# A minibinder on the surface of an mRNA interferase

The starting design is a 91-residue minibinder that lays a beta sheet against its target, an mRNA interferase, with helices flanking the contact.

Target sequence: MTRGEIWWVDFGLAYGSMTQGRRPAIIVQNDNFNASRIMTTVVVPLTTNLILADYKDNLLLEKSVTKLFKDSVALIPQVGSVDKSCLIEKVSKLSPAKMLEISSALSDLLSI

Starting design: GVEVDATLDKNGNVEAYVIYDGVDTFTVKGTYERQGDEYVFFARVTDENGKRSYAYYEFKDDDDVYKLLDEAESVPEKVALEVTLEALKLQ

Here is the predicted structure of the unmutated complex.
């Protein structure tokens, strides 16, 4: 898998407001790390609750961009690591332009 | 009409065979899970030529699914939503 791909991911059981269950997510980890022996990758989950696009740093992703049947929102503050074994199936890959928007939102979230 | 032959296992795995309008056939493989007050359905829809499409829906009840079905623009999306309705019946 590579940065910018959307995967069906099994987040498993979650605690509190954390992402749980099986959801699509964007790979955002650097590809040198993705290709390495590190056992984890870093993802941003998606939701179809479009009201959340109005929240700071969240990004609306149109269905034409994700290749899913409905528009989605990238939940930037929910960025987190998953074990690589939690990646079930690749759905699509975002354009470099869309990944620049994702990168910008992550930089803002993380103050980098 | 739409004919759906679906199974739902204890882990939320859905497998279905669908005949759409008596002509087009699809296989559907996905997961159906309750998350709080909502359900989540993720599915791969494969047509008879092997073309894969992907569905991801969040909904509270069958009224939500019927609304999504009214909005659906493609046959694979309608197929995924019909499987969603069948999964609601099986749980």
């Amino acid at each position: 898998m590579t940065r910018g791909e959307i995967w069906w991911v099994d987040f498993g059981l979650a605690y509190g407001s954390m992402t749980q269950g099986r959801r699509p997510a964007i790979i955002v980890q650097n590809d040198n790390f993705n290709a390495s022996r590190i056992m984890t990758t870093v993802v941003v989950p998606l939701t179809t609750n479009l009201i959340l696009a109005d929240y700071k740093d969240n990004l609306l992703l149109e269905k034409s961009v994700t290749k899913l049947f409905k528009d989605s929102v990238a939940l930037i503050p929910q960025v987190g690591s998953v074990d690589k074994s939690c990646l079930i199936e690749k759905v699509s890959k975002l354009s470099p332009a869309k990944m620049l928007e994702i990168s910008s939102a992550l930089s803002d979230l993380l103050s980098i | 009409g739409v004919e759906v032959d679906a199974t739902l296992d204890k882990n939320g795995n859905v497998e279905a065979y669908v005949i759409y309008d008596g002509v087009d056939t699809f296989t559907v493989k996905g997961t159906y899970e309750r998350q709080g007050d909502e359900y989540v359905f993720f599915a791969r829809v494969t047509d008879e030529n092997g073309k894969r499409s992907y569905a991801y829906y969040e909904f509270k009840d069958d009224d939500d699914v019927y609304k999504l079905l009214d909005e659906a623009e493609s046959v694979p999306e309608k197929v995924a939503l019909e499987v969603t309705l069948e999964a609601l019946k099986l749980q």

Every complex described here is a computed model, and every binding outcome is a prediction drawn from those models, not a measurement.

Binder strands 2 and 3 meet target Arg22, while strand 4 covers target Trp8 and reaches Glu89. Strand 5 runs past target Arg23, Thr47 and Thr48 and, with the binder's helices, holds the target loop bearing Phe69 and Lys70. Each mutant is made from the best design so far and compared with it.

## Around the target's Phe69 loop

The first mutant is A80M. Binder Ala80, in helix 2, only grazes target Phe69. Binding after this swap is predicted to be weaker, so alanine stays. The mutant yields no reliable model of the complex, and crowding by the longer methionine is only a possible explanation.

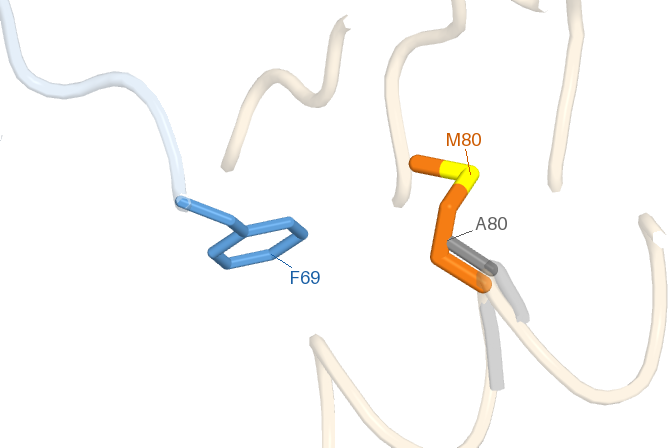
The A80M swap beside target Phe69, with the old side chain in gray, the new one in orange and target residues in blue. The close-ups each come from a single predicted structure, whose polar contacts are dashed; a bond that most other predictions lack is treated as absent in the text.

A55I changes binder Ala55, on strand 5, which rests against the same Phe69. The computed change in binding is a decrease, and the swap is dropped. Again the binder cannot be placed with confidence. Isoleucine generally suits strands, but its branched side chain may need more room than this site offers.

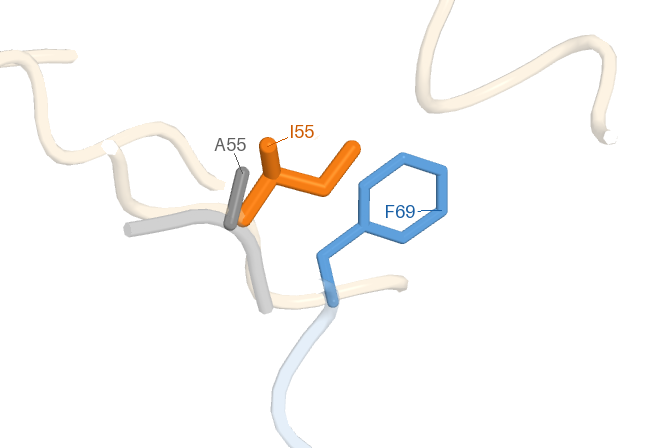
The A55I swap beside target Phe69.

S74E replaces a binder loop serine that lightly brushes target Phe69. The swap is predicted to leave complex formation about the same, and it is not kept. Glu74 finds no lasting partner, which suggests that it faces solvent. Binder Tyr57 loses its contact with target Phe69, and binder Glu73 its salt bridge to target Lys63, at little apparent cost.

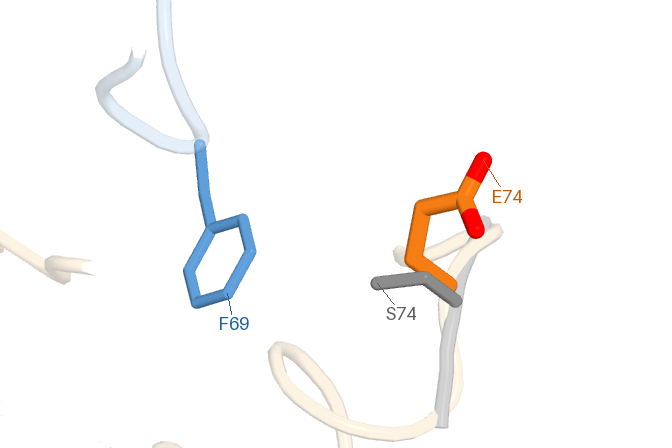
The S74E swap with target Phe69.

Consider Y54L, on strand 5. Binder Tyr54 shares a backbone hydrogen bond with target Phe69, hydrogen-bonds to Glu89, and lies against Glu89 and Val91. The swap hurts predicted binding, so tyrosine remains. No dependable structure shows the new contacts, although leucine lacks both the flat ring and the hydroxyl that plausibly suit this partly polar patch.

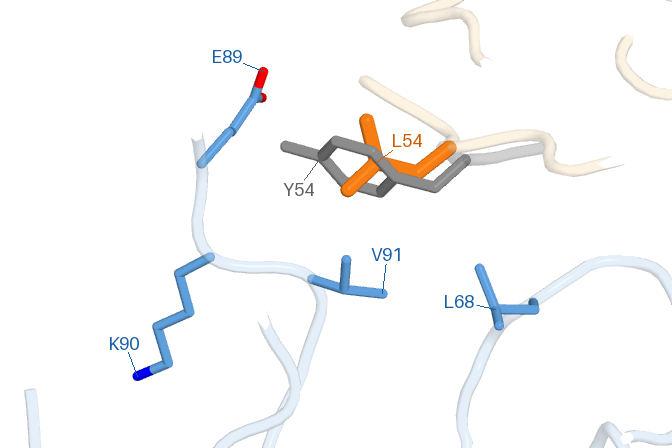
The Y54L swap with target Leu68, Glu89, Lys90 and Val91.

L68M lies in helix 1, where binder Leu68 just reaches target Lys70. This change greatly increases the binder's predicted affinity, and the mutant becomes the best design so far. Met68 settles against Lys70, probably because a flexible, unbranched side chain can follow the lysine's hydrocarbon stem. Elsewhere, binder Phe42 gains contact with target Arg23 and binder Ala80 with target Phe69, while binder Glu77 gives up its salt bridge to Lys70.

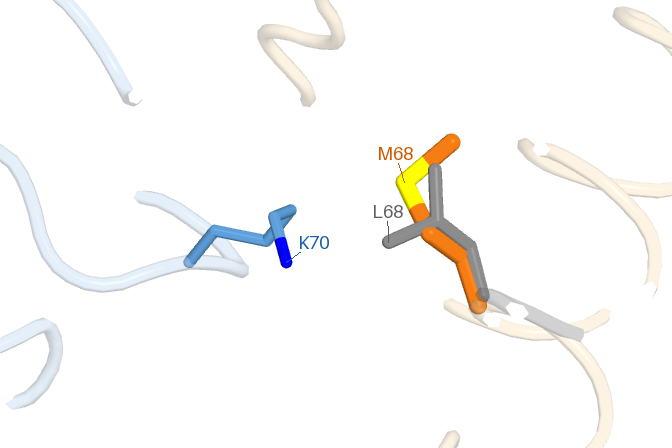
The L68M swap beside target Lys70.

## Across the binder's sheet and helix 1

Q35N/R52N alters strands 3 and 5. Binder Gln35 hydrogen-bonds to target Arg23, and binder Arg52 forms a salt bridge with target Glu89. Once both swaps are in the sequence, affinity is expected to be about unchanged, and neither is carried forward. Asn35 bonds to target Gln20 instead, while Asn52 has no stable partner. Binder Tyr56 gains contact with target Trp8, but binder Phe42 and Glu58 lose some packing. Either the Arg52 bridge contributes little or the changes offset one another.

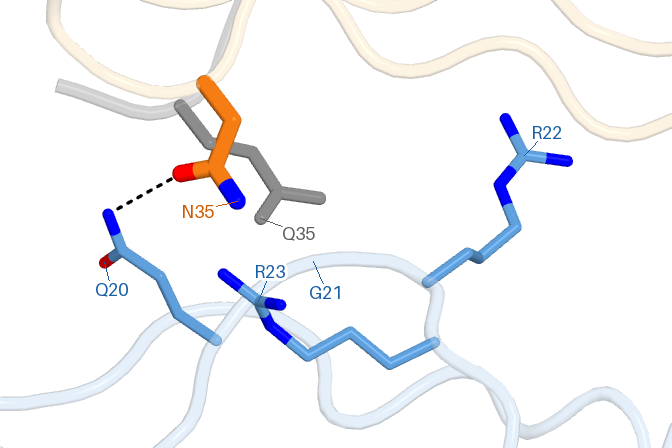
The Q35N swap with target Gln20, Gly21, Arg22 and Arg23.

R52K/Y57N changes that same bridging arginine along with binder Tyr57, which leans on target Phe69 and Lys70. Predicted binding after these strand 5 swaps is much weaker, and the pair is discarded. Lys52 does not hold the bridge, Asn57 scarcely reaches Lys70, and binder Phe42 and Ala80 lose packing. Since the previous mutant tolerates losing the bridge, the missing aromatic ring is the likelier cause, though neither swap is tested alone.

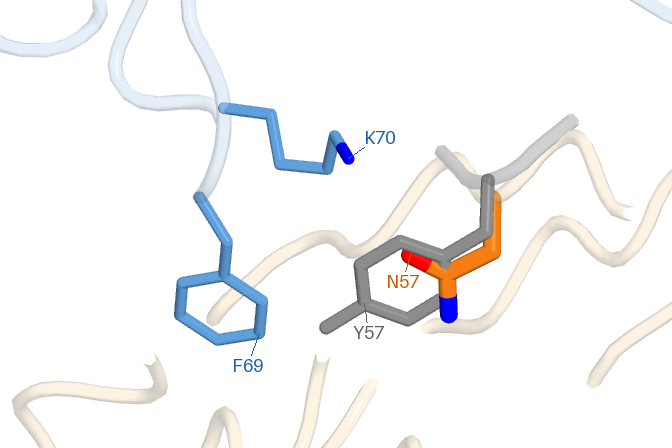
The Y57N swap with target Phe69 and Lys70.

In F42N/M68F, the residues replaced are binder Phe42, on strand 4 against target Trp8, Arg23 and Pro24, and binder Met68, against target Lys70. The computed change in binding is a large decrease, so both swaps are dropped. Asn42 touches target Trp8 and Arg22 but leaves Arg23 and Pro24, and binder Tyr56 slips off target Thr47. Phe68 still meets Lys70. A small polar amide probably covers the Trp8 and Pro24 patch poorly, but the rigid ring at position 68 may share the blame.

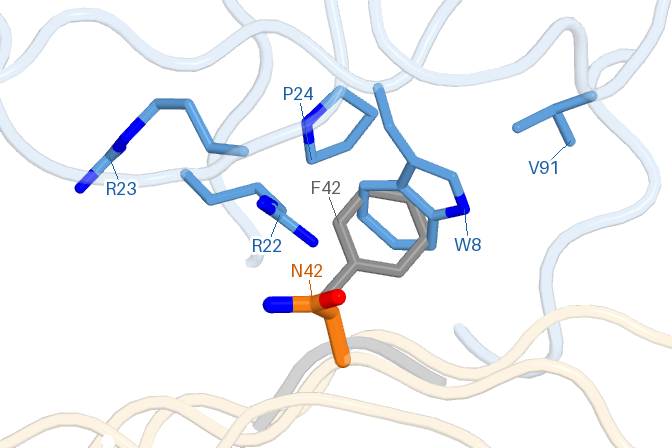
The F42N swap with target Trp8, Arg22, Arg23, Pro24 and Val91.

Y56F removes the hydroxyl from binder Tyr56, a strand 5 residue that hydrogen-bonds to target Arg23 and sits among Arg23, Pro24, Thr47 and Thr48. The swap is predicted to favor complex formation strongly, and it joins L68M in the best design so far. Phe56 loses the hydrogen bond but keeps the packing and extends it to target Leu46 and Leu68. Binder Asn11 also gains a backbone hydrogen bond to target Arg22. Burying a hydroxyl means stripping away its water, and in this leucine-lined pocket the hydrogen bond may not repay that cost.

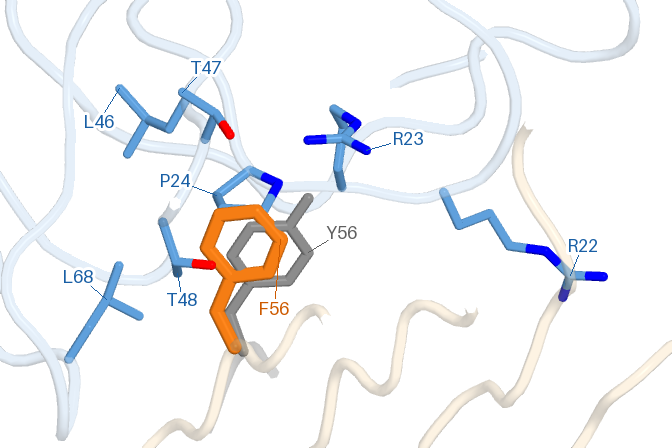
The Y56F swap among target Arg23, Pro24, Leu46, Thr47, Thr48 and Leu68.

Now take E71Y, in helix 1, where binder Glu71 makes only glancing contact with target Lys70 in the current model. The swap hurts predicted binding and is set aside. Tyr71 makes no persistent contact with the target. The contacts explain little here, although glutamate may attract the nearby lysine without pairing closely.

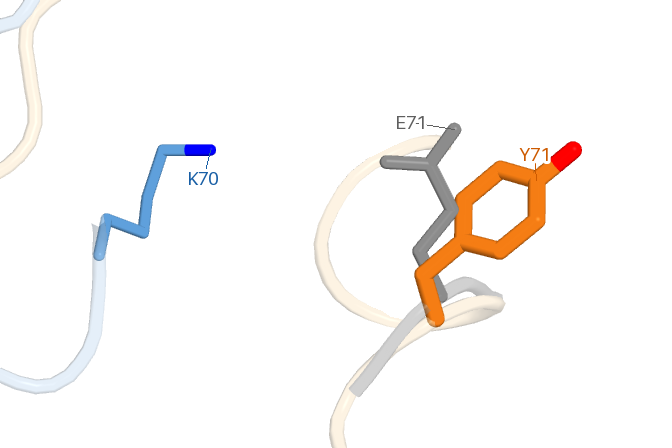
The E71Y swap with target Lys70.

F56M returns to binder Phe56, enclosed by target Arg23, Pro24, Leu46, Thr47, Thr48 and Leu68. This change sharply decreases the binder's predicted affinity, so phenylalanine stays. Met56 keeps most of these neighbors but loses target Leu68, which binder Phe42 now touches, and binder Ala80 parts from target Phe69. A flat, rigid ring seems to fill this pocket better than a flexible hydrophobic chain.

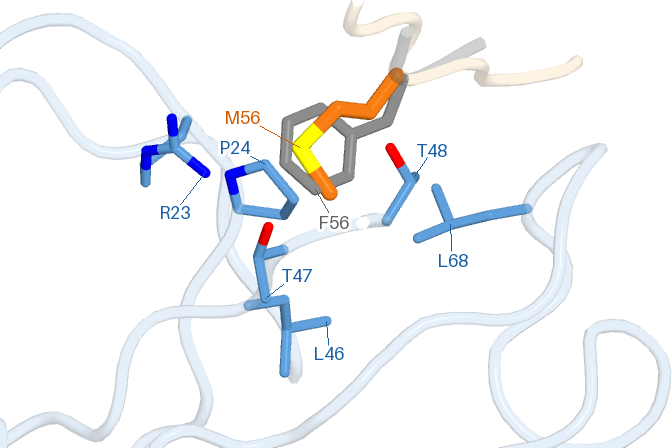
The F56M swap among target Arg23, Pro24, Leu46, Thr47, Thr48 and Leu68.

## Around target Arg22 and Glu89

E33K reverses a charge on strand 3. Binder Glu33 lies along target Arg22, forms a salt bridge with it and hydrogen-bonds to its backbone. Once lysine is in place, affinity is expected to be far lower, and the swap is rejected. Lys33 holds no lasting contact, and the hydrogen bonds from binder Asn11 to target Arg22 and from binder Gln35 to target Arg23 disappear. The likely reason is that attraction to this arginine-rich patch has become repulsion.

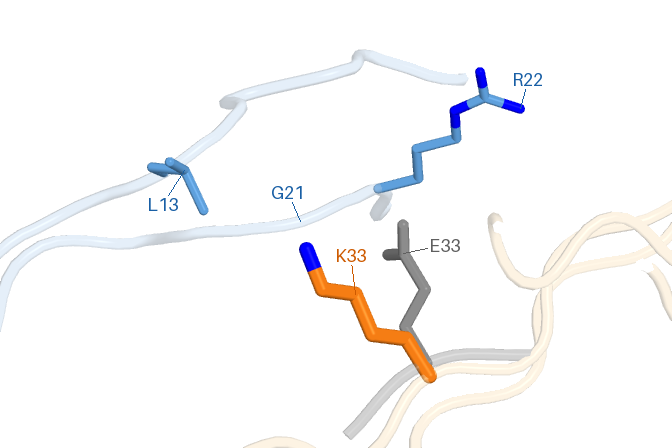
The E33K swap with target Leu13, Gly21 and Arg22.

Y32L/E33D shortens that same partner of Arg22 and replaces its neighbor, binder Tyr32, which has no regular contact with the target. Binding after these swaps is predicted to be stronger, and both enter the best design so far. Asp33 keeps the salt bridge and the bond to the Arg22 backbone while resting against target Gly21, and Leu32 only skims Arg22. Binder Val40 gains contact with target Arg23 and binder Phe42 with target Leu68, though binder Gln35 loses its bond to the backbone of target Gln20. The shorter acid may let the sheet sit closer, but the effects of the two swaps cannot be separated.

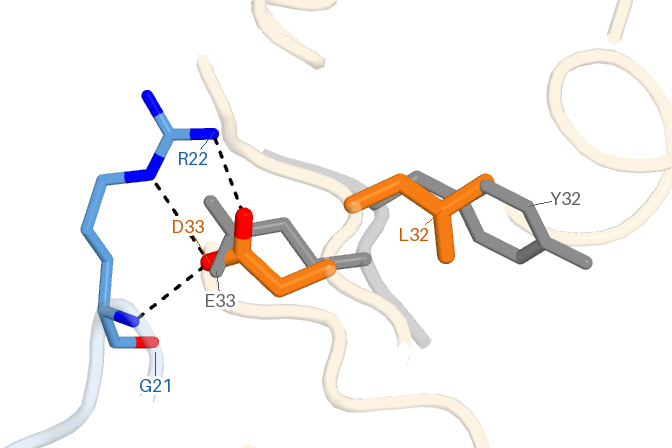
The Y32L/E33D swaps with target Gly21 and Arg22.

R44T replaces binder Arg44, on strand 4, which lies against target Glu89 and pairs with its charge. The models suggest that the swap disfavors complex formation, so arginine remains. Thr44 hydrogen-bonds to Glu89, but the packing just gained by binder Asp33, Val40 and Phe42 is lost. A short, neutral side chain is probably a poor substitute for a long, positive one here.

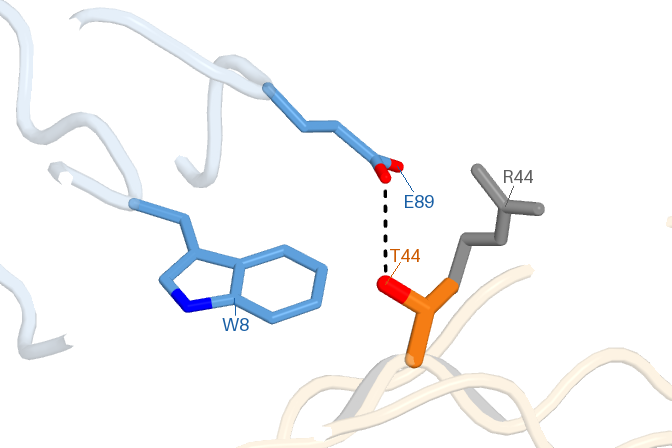
The R44T swap with target Trp8 and Glu89.

Turn next to R52Y/Y54L, on strand 5. Binder Arg52 bridges to target Glu89, while binder Tyr54 bonds to Glu89 and the Phe69 backbone and covers Glu89 and Val91. The pair badly hurts predicted binding and is not kept. Tyr52 meets target Lys67 and bonds to the Val91 backbone. Leu54 retains the backbone bond to Phe69 and touches target Leu68 and Val91. Neither engages Glu89, and binder Arg44 loses its packing there too. The new contacts apparently cannot make up for this, in keeping with the earlier result for Y54L alone.

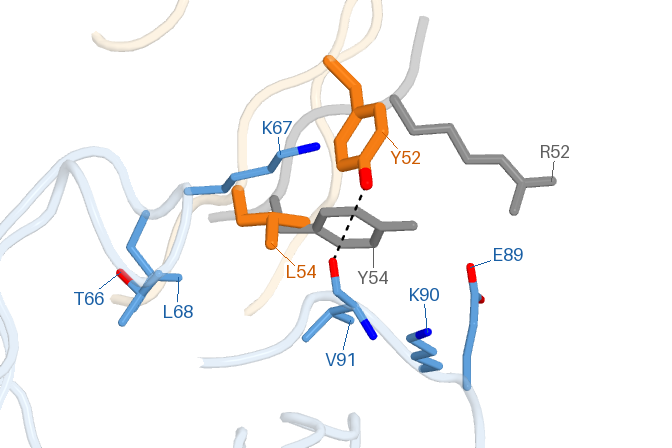
The R52Y/Y54L swaps with target Lys67, Leu68, Glu89 and Val91.

T31V exchanges a hydroxyl for a methyl group at binder Thr31, on strand 3 against target Trp8 and Arg22. The change decreases the binder's predicted affinity, and threonine stays. Val31 touches the same residues, so its own contacts do not explain the result. Binder Asp33, Val40 and Phe42 lose their recently gained packing, which may reflect a small shift of the sheet.

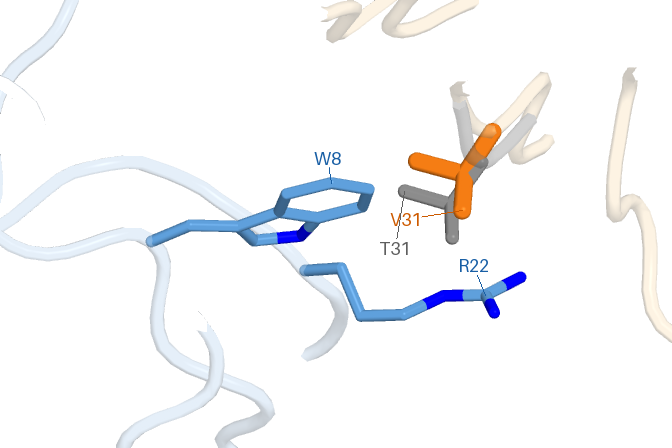
The T31V swap with target Trp8 and Arg22.

## The binder's strand 2 and helix 2

N13Y/E77L changes binder Asn13, on strand 2, which hydrogen-bonds to target Arg22, and binder Glu77, in helix 2, which rests on target Phe69. With both swaps in the sequence, affinity is expected to be much lower, and the pair is dropped. Tyr13 loses the hydrogen bond and hardly reaches Arg22, whereas Leu77 stays against Phe69. Binder Phe56 also loses target Leu68, and binder Ala80 loses Phe69. The broken hydrogen bond is a plausible cause, though leucine may also disturb the fit.

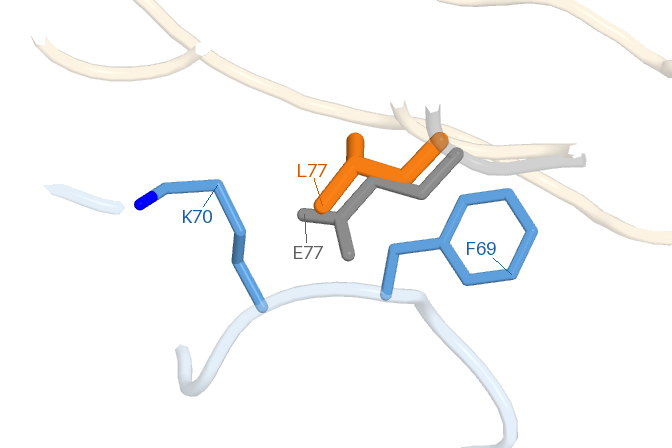
The E77L swap with target Phe69 and Lys70.

E77S changes only binder Glu77, in its place against target Phe69. The computed change in binding is negligible, and glutamate is retained. Ser77 still touches Phe69, so this position appears not to need its charge. That points toward N13Y as the larger problem in the previous mutant, although tolerating serine does not guarantee room for leucine.

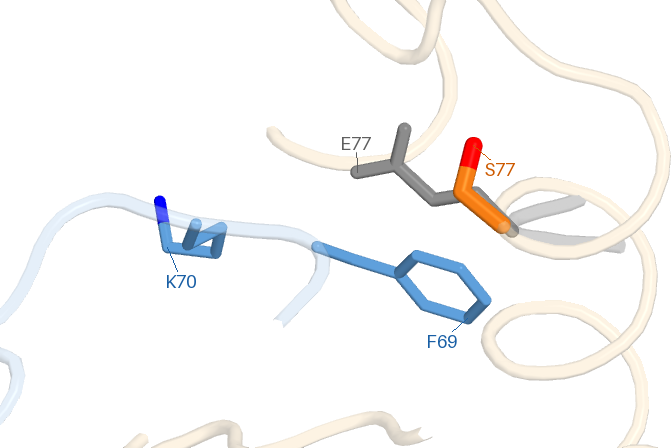
The E77S swap with target Phe69 and Lys70.

## The interface as a whole

The best design overall is Y32L/E33D/Y56F/L68M, which is predicted to bind far better than the starting design and has a confidently modeled interface.

Final design: GVEVDATLDKNGNVEAYVIYDGVDTFTVKGTLDRQGDEYVFFARVTDENGKRSYAFYEFKDDDDVYKMLDEAESVPEKVALEVTLEALKLQ

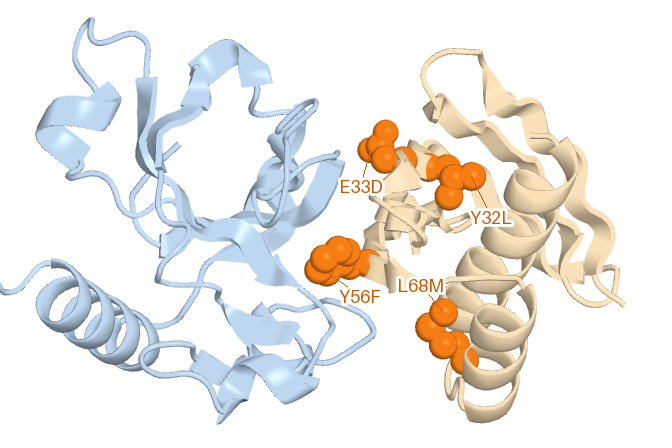
The whole final complex, with the target in pale blue, the binder in pale orange and the side chains that differ from the start as orange spheres.

The predictions favor a closely fitted hydrophobic center. The clearest preferences are phenylalanine at binder position 56, over both tyrosine and methionine, and methionine over leucine at 68, against target Lys70. Binder Tyr54 is worth keeping, and the paired swaps suggest the same for the rings of Phe42 and Tyr57.

Around that center, the predictions favor complementary polar groups: an acid at binder position 33 for target Arg22, best as aspartate together with Leu32, and arginine at 44 for target Glu89. They also favor retaining binder Thr31, Glu71 and probably Asn13. Binder positions 35, 52, 74 and 77 appear to tolerate some polar replacements. The changes to avoid are a positive charge facing target Arg22, small polar residues in place of the interface rings, and bulky replacements for binder Ala55 and Ala80 beside target Phe69.